Changes to a minibinder against a Triplophysa C2 domain-containing protein

The target is a C2 domain-containing protein from Triplophysa.

Target sequence: MAFLYDVRLAFLVMLMLAQHLELTSAGVRVTGLRAENLSGADPSGNQADAYVKVNCNGVFRSMTEHRTDTDDPQWSAEFIIKNCEVGDTLALEVWDKDLIFDDHLYTCIIELKSGSYRITCPNKYYGTLYFDYIMF

Starting binder: SEELERVLAEILELQQEVDAFRARLLASPEDDEEDIRRVRAVHRMMKDIKQQATLEGLRAALEKHRARIREIMAQ

This is the structural model for those sequences.
Amino acid sequence: MAFLYDVRLAFLVMLMLAQHLELTSAGVRVTGLRAENLSGADPSGNQADAYVKVNCNGVFRSMTEHRTDTDDPQWSAEFIIKNCEVGDTLALEVWDKDLIFDDHLYTCIIELKSGSYRITCPNKYYGTLYFDYIMF
Amino acid sequence: SEELERVLAEILELQQEVDAFRARLLASPEDDEEDIRRVRAVHRMMKDIKQQATLEGLRAALEKHRARIREIMAQ
Repeated sequence: MAFLYDVRLAFLVMLMLAQHLELTSAGVRVTGLRAENLSGADPSGNQADAYVKVNCNGVFRSMTEHRTDTDDPQWSAEFIIKNCEVGDTLALEVWDKDLIFDDHLYTCIIELKSGSYRITCPNKYYGTLYFDYIMF
Repeated sequence: SEELERVLAEILELQQEVDAFRARLLASPEDDEEDIRRVRAVHRMMKDIKQQATLEGLRAALEKHRARIREIMAQ
């Protein structure tokens, strides 16, 4: 075989393998992150400065930026979390940012199922987290 | 500063007490309106302390809230 033919074939195979690996990566897309009534709003303005950490099977994957002084935040962050698949545990931790010692409010834990879902995750003391997920 | 370290240690001690209080109430099988009010009140007071940017602010907020936080948790 000619040397140039071998290099071109190897390059095309590597391009096809790279594309195939991208197409076969399984994961979860998390969108629509919002919460309501996080700390029982005080009209004097001491509401949460909340953010969300996302974990899969106990491993930290990503987090939102915080939303200052609101117990009803909406986050525009969307996450594509590869190697987080059907049957895995997705955990969303709700935190309140402070100048010292950020405060963990609660954690929403779900087992991932095939398809697309809208999740409502209430807490006894700290309101409700909402998000959507889709498996791919 | 020794005084800042002492004040931060006092706030951390109080935060650990609050964490234990919340853990005890979360283990309860019933939703109690009074417990919800206590947890939320304690949270707001702790947040006021932890939002202070100066030593003087930390000390003043700790003095303002510590006894009341402990009183609520003891109810």

All structures and effects here come from computer prediction, and no binding was measured.

The first mutant is His43Arg + Arg44Gly, in the binder's second helix. His43 hydrogen-bonds to target Asp96 and Asp103, while Arg44 touches target Ser39 and Asp42. Predicted binding comes out stronger than for the starting design, and both changes are kept. Arg43 forms a salt bridge with target Asp96, and both new residues hydrogen-bond to target Asn46. A positive charge probably suits this acidic patch, though either change could be responsible.

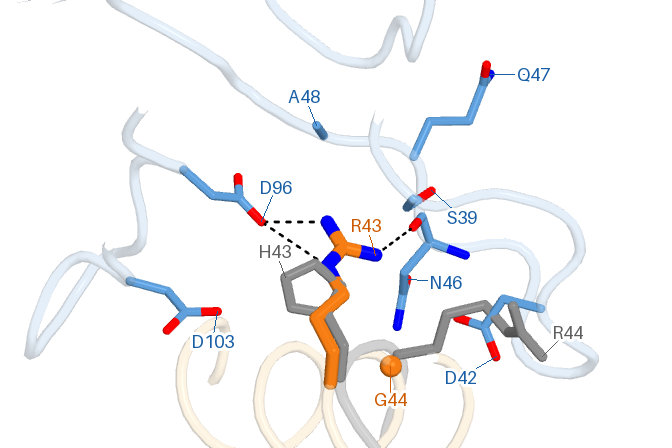
His43Arg + Arg44Gly near target Ser39, Asn46, Asp96 and Asp103, with old side chains gray, new ones orange and target residues blue. The close-ups each come from a single predicted structure, whose polar contacts are dashed; only those that persist from model to model count as bonds in the text.

Next is Gln15Gly + Arg22Phe + Ile36Val. In the first helix, Gln15 grazes target Asp103, and Arg22 forms a salt bridge with it and hydrogen-bonds to target Tyr126. Ile36, in the second helix, rests on target Tyr125. Modelled affinity drops sharply below the best design so far. Val36 still reaches Tyr125, but Gly15 has no stable partner and Phe22 only brushes Tyr126. Losing arginine's polar contacts is a plausible cause.

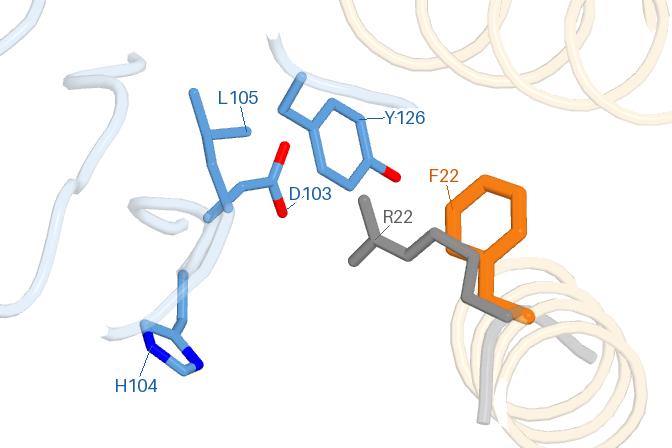
Arg22Phe beside target Asp103 and Tyr126.

Arg22Gln + Ile36Val alters the same arginine, paired with target Asp103, and the same isoleucine on target Tyr125. In silico, affinity declines steeply relative to the best design so far. Gln22 keeps the hydrogen bond to target Tyr126 but loses the salt bridge. Charge may matter here, although both mutants at position 22 also carry Val36.

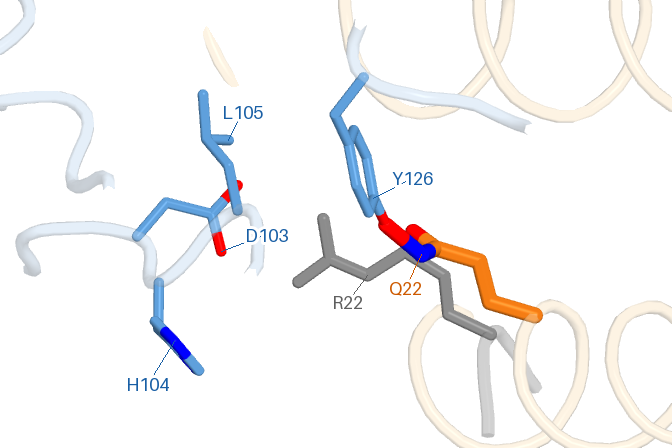
Arg22Gln beside target Asp103 and Tyr126.

Gln15Phe + Leu26Ala + Arg43Phe replaces the glutamine near target Asp103, a first-helix leucine lying on target Lys124 and Tyr125, and the arginine paired with target Asp96. The predicted takeaway is that binding deteriorates badly. Phe15 gains packing on target Phe101, while Ala26 hardly reaches the target. Phe43 sits against Asp96 without balancing its charge, a likely cost.

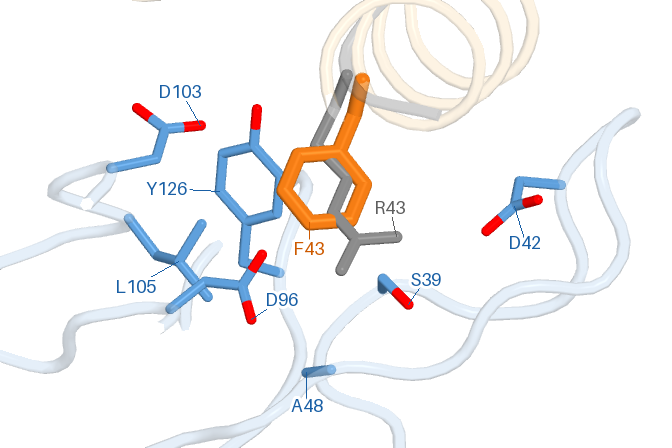
Arg43Phe among target Ser39, Asp96, Leu105 and Tyr126.

Glu33Pro + Arg43Phe changes a second-helix glutamate with no lasting target contact, along with the arginine that bonds to target Asp96 and Asn46. The computed strength of binding shrinks. Pro33 makes no stable contact either, and Phe43 packs on target Ser39, Asp96 and Leu105. Such packing seems a poor substitute for a salt bridge, though proline may contribute to the loss.

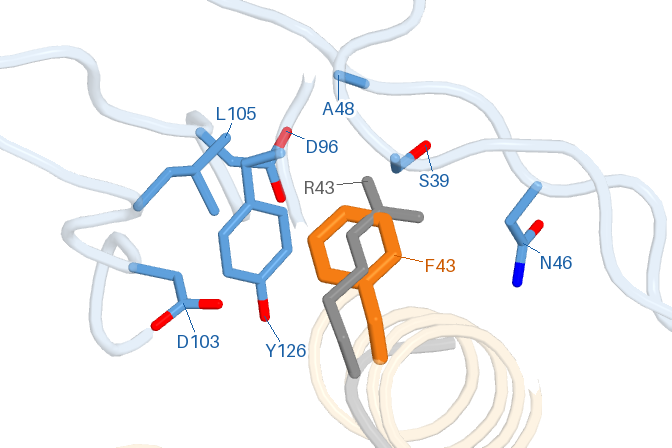
Arg43Phe near target Ser39, Asn46, Asp96 and Leu105.

Asp19Asn + Leu26Ala falls in the first helix, where Asp19 lies close to the like-charged target Asp103 and Leu26 contacts target Lys124 and Tyr125. Predicted binding comes out stronger than for the best design so far, and both changes carry forward. Asn19 has no regular partner and Ala26 makes only glancing contact, so the gain may come from relieving charge repulsion.

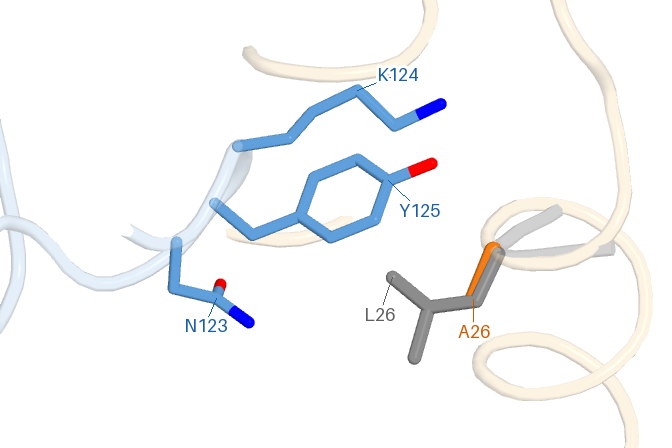
Leu26Ala beside target Lys124 and Tyr125.

Arg43Glu reverses the charge of a binder residue that now forms salt bridges with target Asp42 and Asp96. Modelled affinity plunges. The mutant cannot be placed reliably on the target, probably because the aspartates repel glutamate.

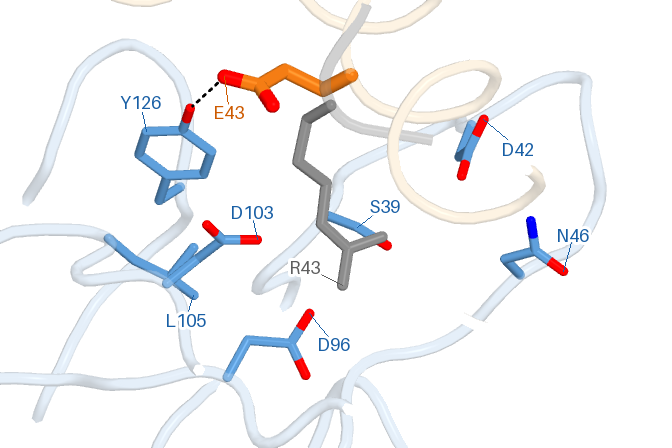
Arg43Glu near target Asp42, Asp96 and Asp103.

Arg43Lys puts a different basic side chain in place of the arginine bridging target Asp42 and Asp96. In silico, affinity is on par with the best design so far, which retains arginine. Lys43 pairs with target Asp96 and Asp103 instead. Positive charge appears to matter more here than exact shape.

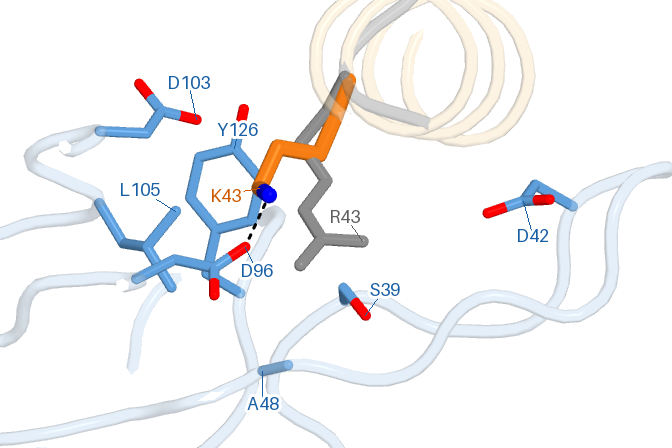
Arg43Lys among target Asp42, Asp96, Asp103 and Tyr126.

Ile36Met + Arg40Thr lies in the second helix. Ile36 contacts target Lys124 and Tyr125, while Arg40 lies across target Ser39 and Gly40 and hydrogen-bonds to the Tyr125 backbone. The prediction is that binding deteriorates markedly. Met36 holds only Tyr125, and Thr40 settles on target Gly40, Ala41 and Asp42. Threonine is probably too short for the backbone bond, but methionine may share the blame.

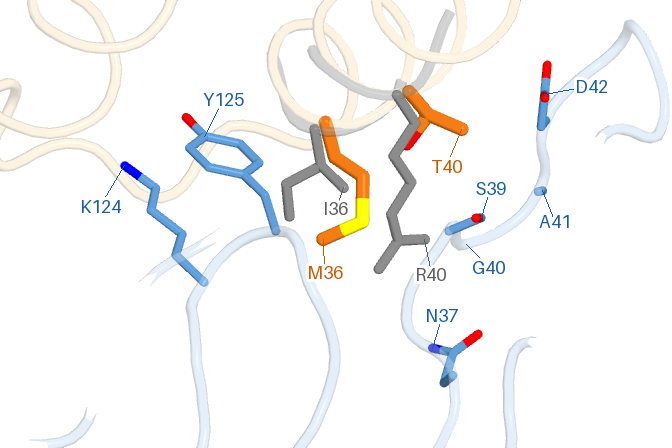
Ile36Met + Arg40Thr near target Ser39, Gly40, Lys124 and Tyr125.

Ser28Leu + Arg43Lys + Gln51Arg changes a loop serine whose backbone bonds to target Lys124, the arginine at target Asp42 and Asp96, and a second-helix glutamine bonded to target Asp49. The expected strength of binding persists, and the changes are not kept. Leu28 preserves the backbone bond, which needs no particular side chain. Lys43 again pairs with target Asp96 and Asp103, and Arg51 bonds to target Asn46, so the exchanges seem roughly even.

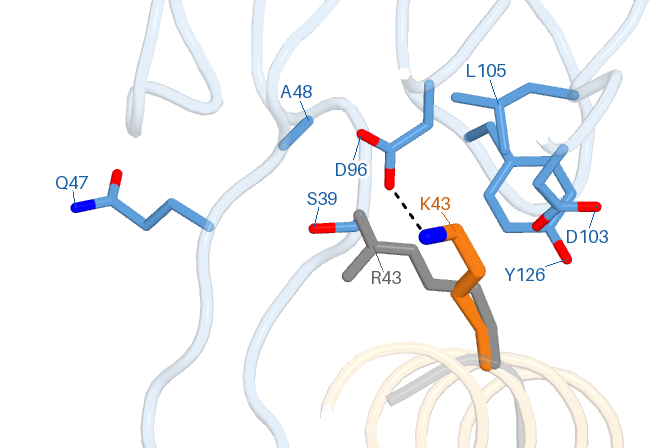
Arg43Lys near target Asp96, Asp103, Leu105 and Tyr126.

Lys50Gln alters a second-helix lysine that forms a salt bridge with target Asp98 and lies against target Ile100 and Phe101. Predicted binding comes out far weaker than for the best design so far. Gln50 packs on the same residues but lacks the salt bridge and a backbone bond to target Leu99, suggesting that packing alone is insufficient here.

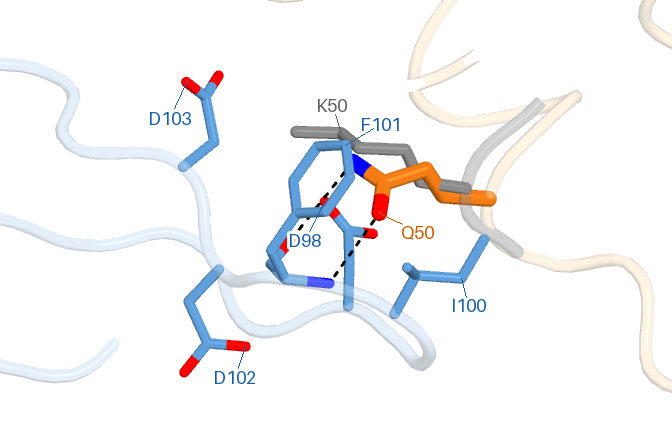
Lys50Gln against target Asp98, Ile100 and Phe101.

Gln15Phe, by itself, replaces the binder glutamine that skims target Asp103. Modelled affinity climbs, and the change is kept. Phe15 packs on target Phe101 and Asp103, probably extending the hydrophobic patch formed by binder Ile11 and Leu12. Since Phe15 and Ala26 both now belong to improved designs, Phe43 looks the likeliest culprit in their earlier combination.

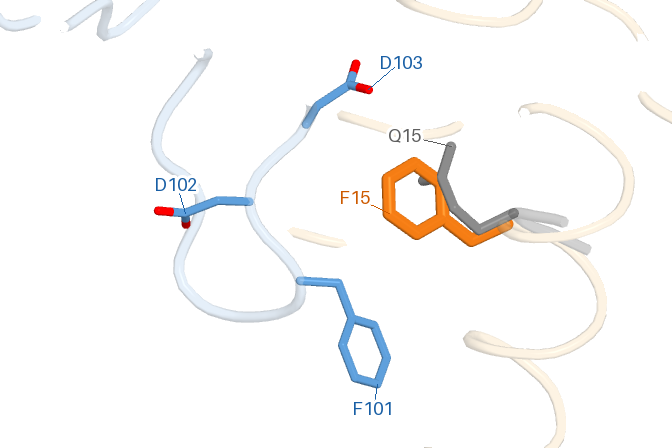
Gln15Phe beside target Phe101 and Asp103.

Arg22Asp + Leu25Phe + Asp48Ala changes the arginine paired with target Asp103, a first-helix leucine whose backbone bonds to target Tyr125, and a second-helix aspartate grazing target Asn46. In silico, affinity falls far below the best design so far. Phe25 adds packing on Tyr125 and Ala48 remains peripheral, but Asp22 loses the salt bridge, as does binder Arg43 with target Asp96. An acid near Asp103 is likely unfavorable, consistent with the other losses of Arg22.

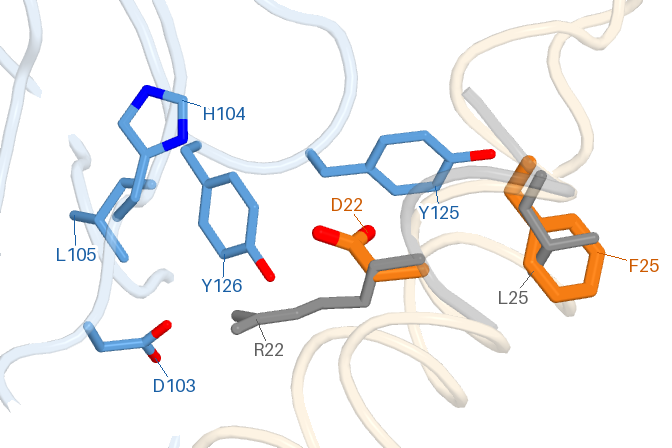
Arg22Asp + Leu25Phe near target Asp103, Tyr125 and Tyr126.

Phe21Trp + Asp48Asn + Ala53Pro involves peripheral binder residues. Phe21, in the first helix, has no consistent target contact, Asp48 brushes target Asn46, and Ala53, in a loop, brushes target Leu99. The computed takeaway is that binding improves, and all three changes are kept. Their own contacts stay the same and do not explain the gain. Elsewhere, binder Ala41 now meets target Pro43. Removing a negative charge near an acidic surface may help.

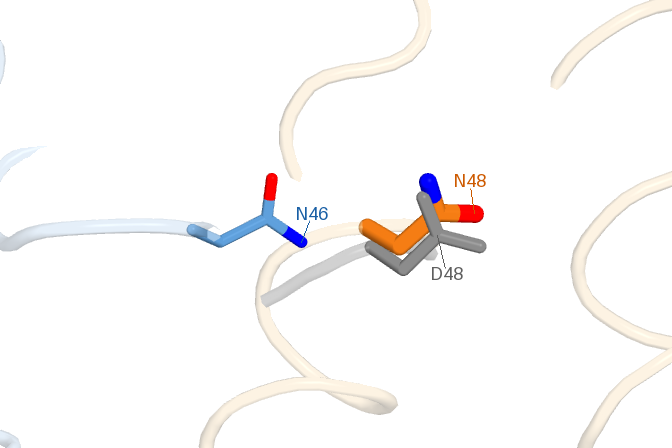
Asp48Asn beside target Asn46.

Lys47Arg replaces a second-helix lysine that forms salt bridges with target Asp49, Asp96 and Asp98 and bonds to the target's Lys97 backbone. The predicted strength of binding shrinks greatly. Arg47 keeps Asp49 and Asp96 but trades Asp98 and Lys97 for the backbone of target Asn46 and Gln47. Lysine's compact tip probably fits this cluster better than arginine's broad one.

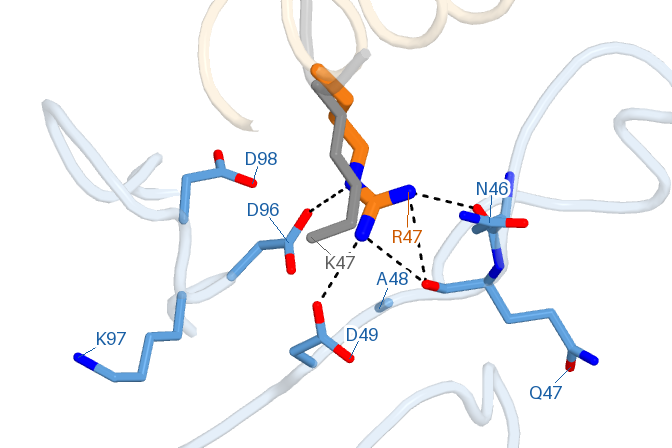
Lys47Arg among target Asp49, Asp96, Lys97 and Asp98.

Arg40Gln + Gln51Val changes the arginine bonded to the target's Tyr125 backbone and a glutamine that now only grazes target Leu99. Predicted binding comes out much weaker than for the best design so far. No dependable arrangement of the complex emerges, so new contacts are unknown. Together with the Thr40 mutant, this hints that Arg40 matters, though it is never changed alone.

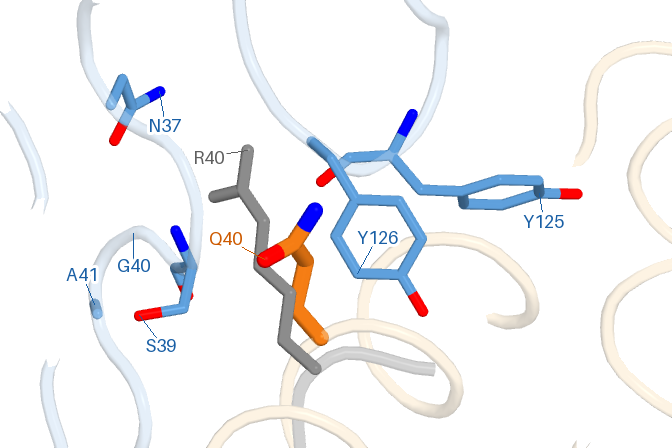
Arg40Gln, laid onto the earlier design's pose, near target Ser39, Gly40 and Tyr125.

The best design overall carries Gln15Phe + Asp19Asn + Phe21Trp + Leu26Ala + His43Arg + Arg44Gly + Asp48Asn + Ala53Pro, and is predicted to bind far better than the starting design.

Final binder: SEELERVLAEILELFQEVNAWRARLAASPEDDEEDIRRVRAVRGMMKNIKQQPTLEGLRAALEKHRARIREIMAQ

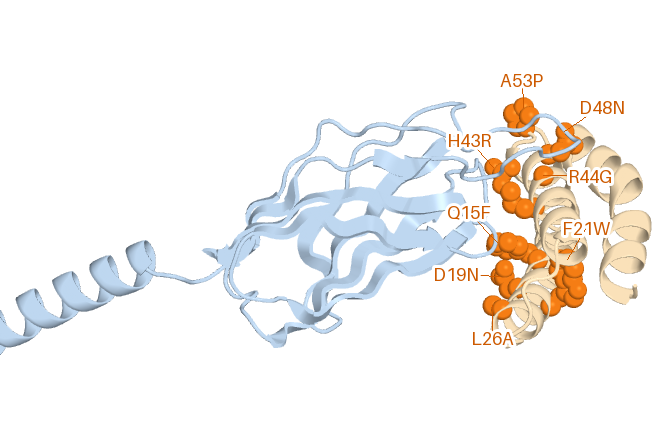
The whole final complex, with the target pale blue, the binder pale orange and side chains that differ from the start as orange spheres.

The predictions favor a binder that meets this target's aspartates with well-placed positive charges. Binder position 43 takes arginine or lysine against target Asp96. Position 47 prefers lysine among target Asp49, Asp96 and Asp98, and position 50 prefers lysine against Asp98. Less directly, the results support binder Arg22 at target Asp103 and Arg40 at the target's Tyr125 backbone. Hydrophobic residues complete the interface, with binder Leu8, Ile11, Leu12 and especially Phe15 covering target Ile100 and Phe101, and binder Ile36 and Val39 resting on target Tyr125. The predictions disfavor acids facing the aspartates, neutral replacements for the key basic residues, and treating lysine and arginine as interchangeable at position 47.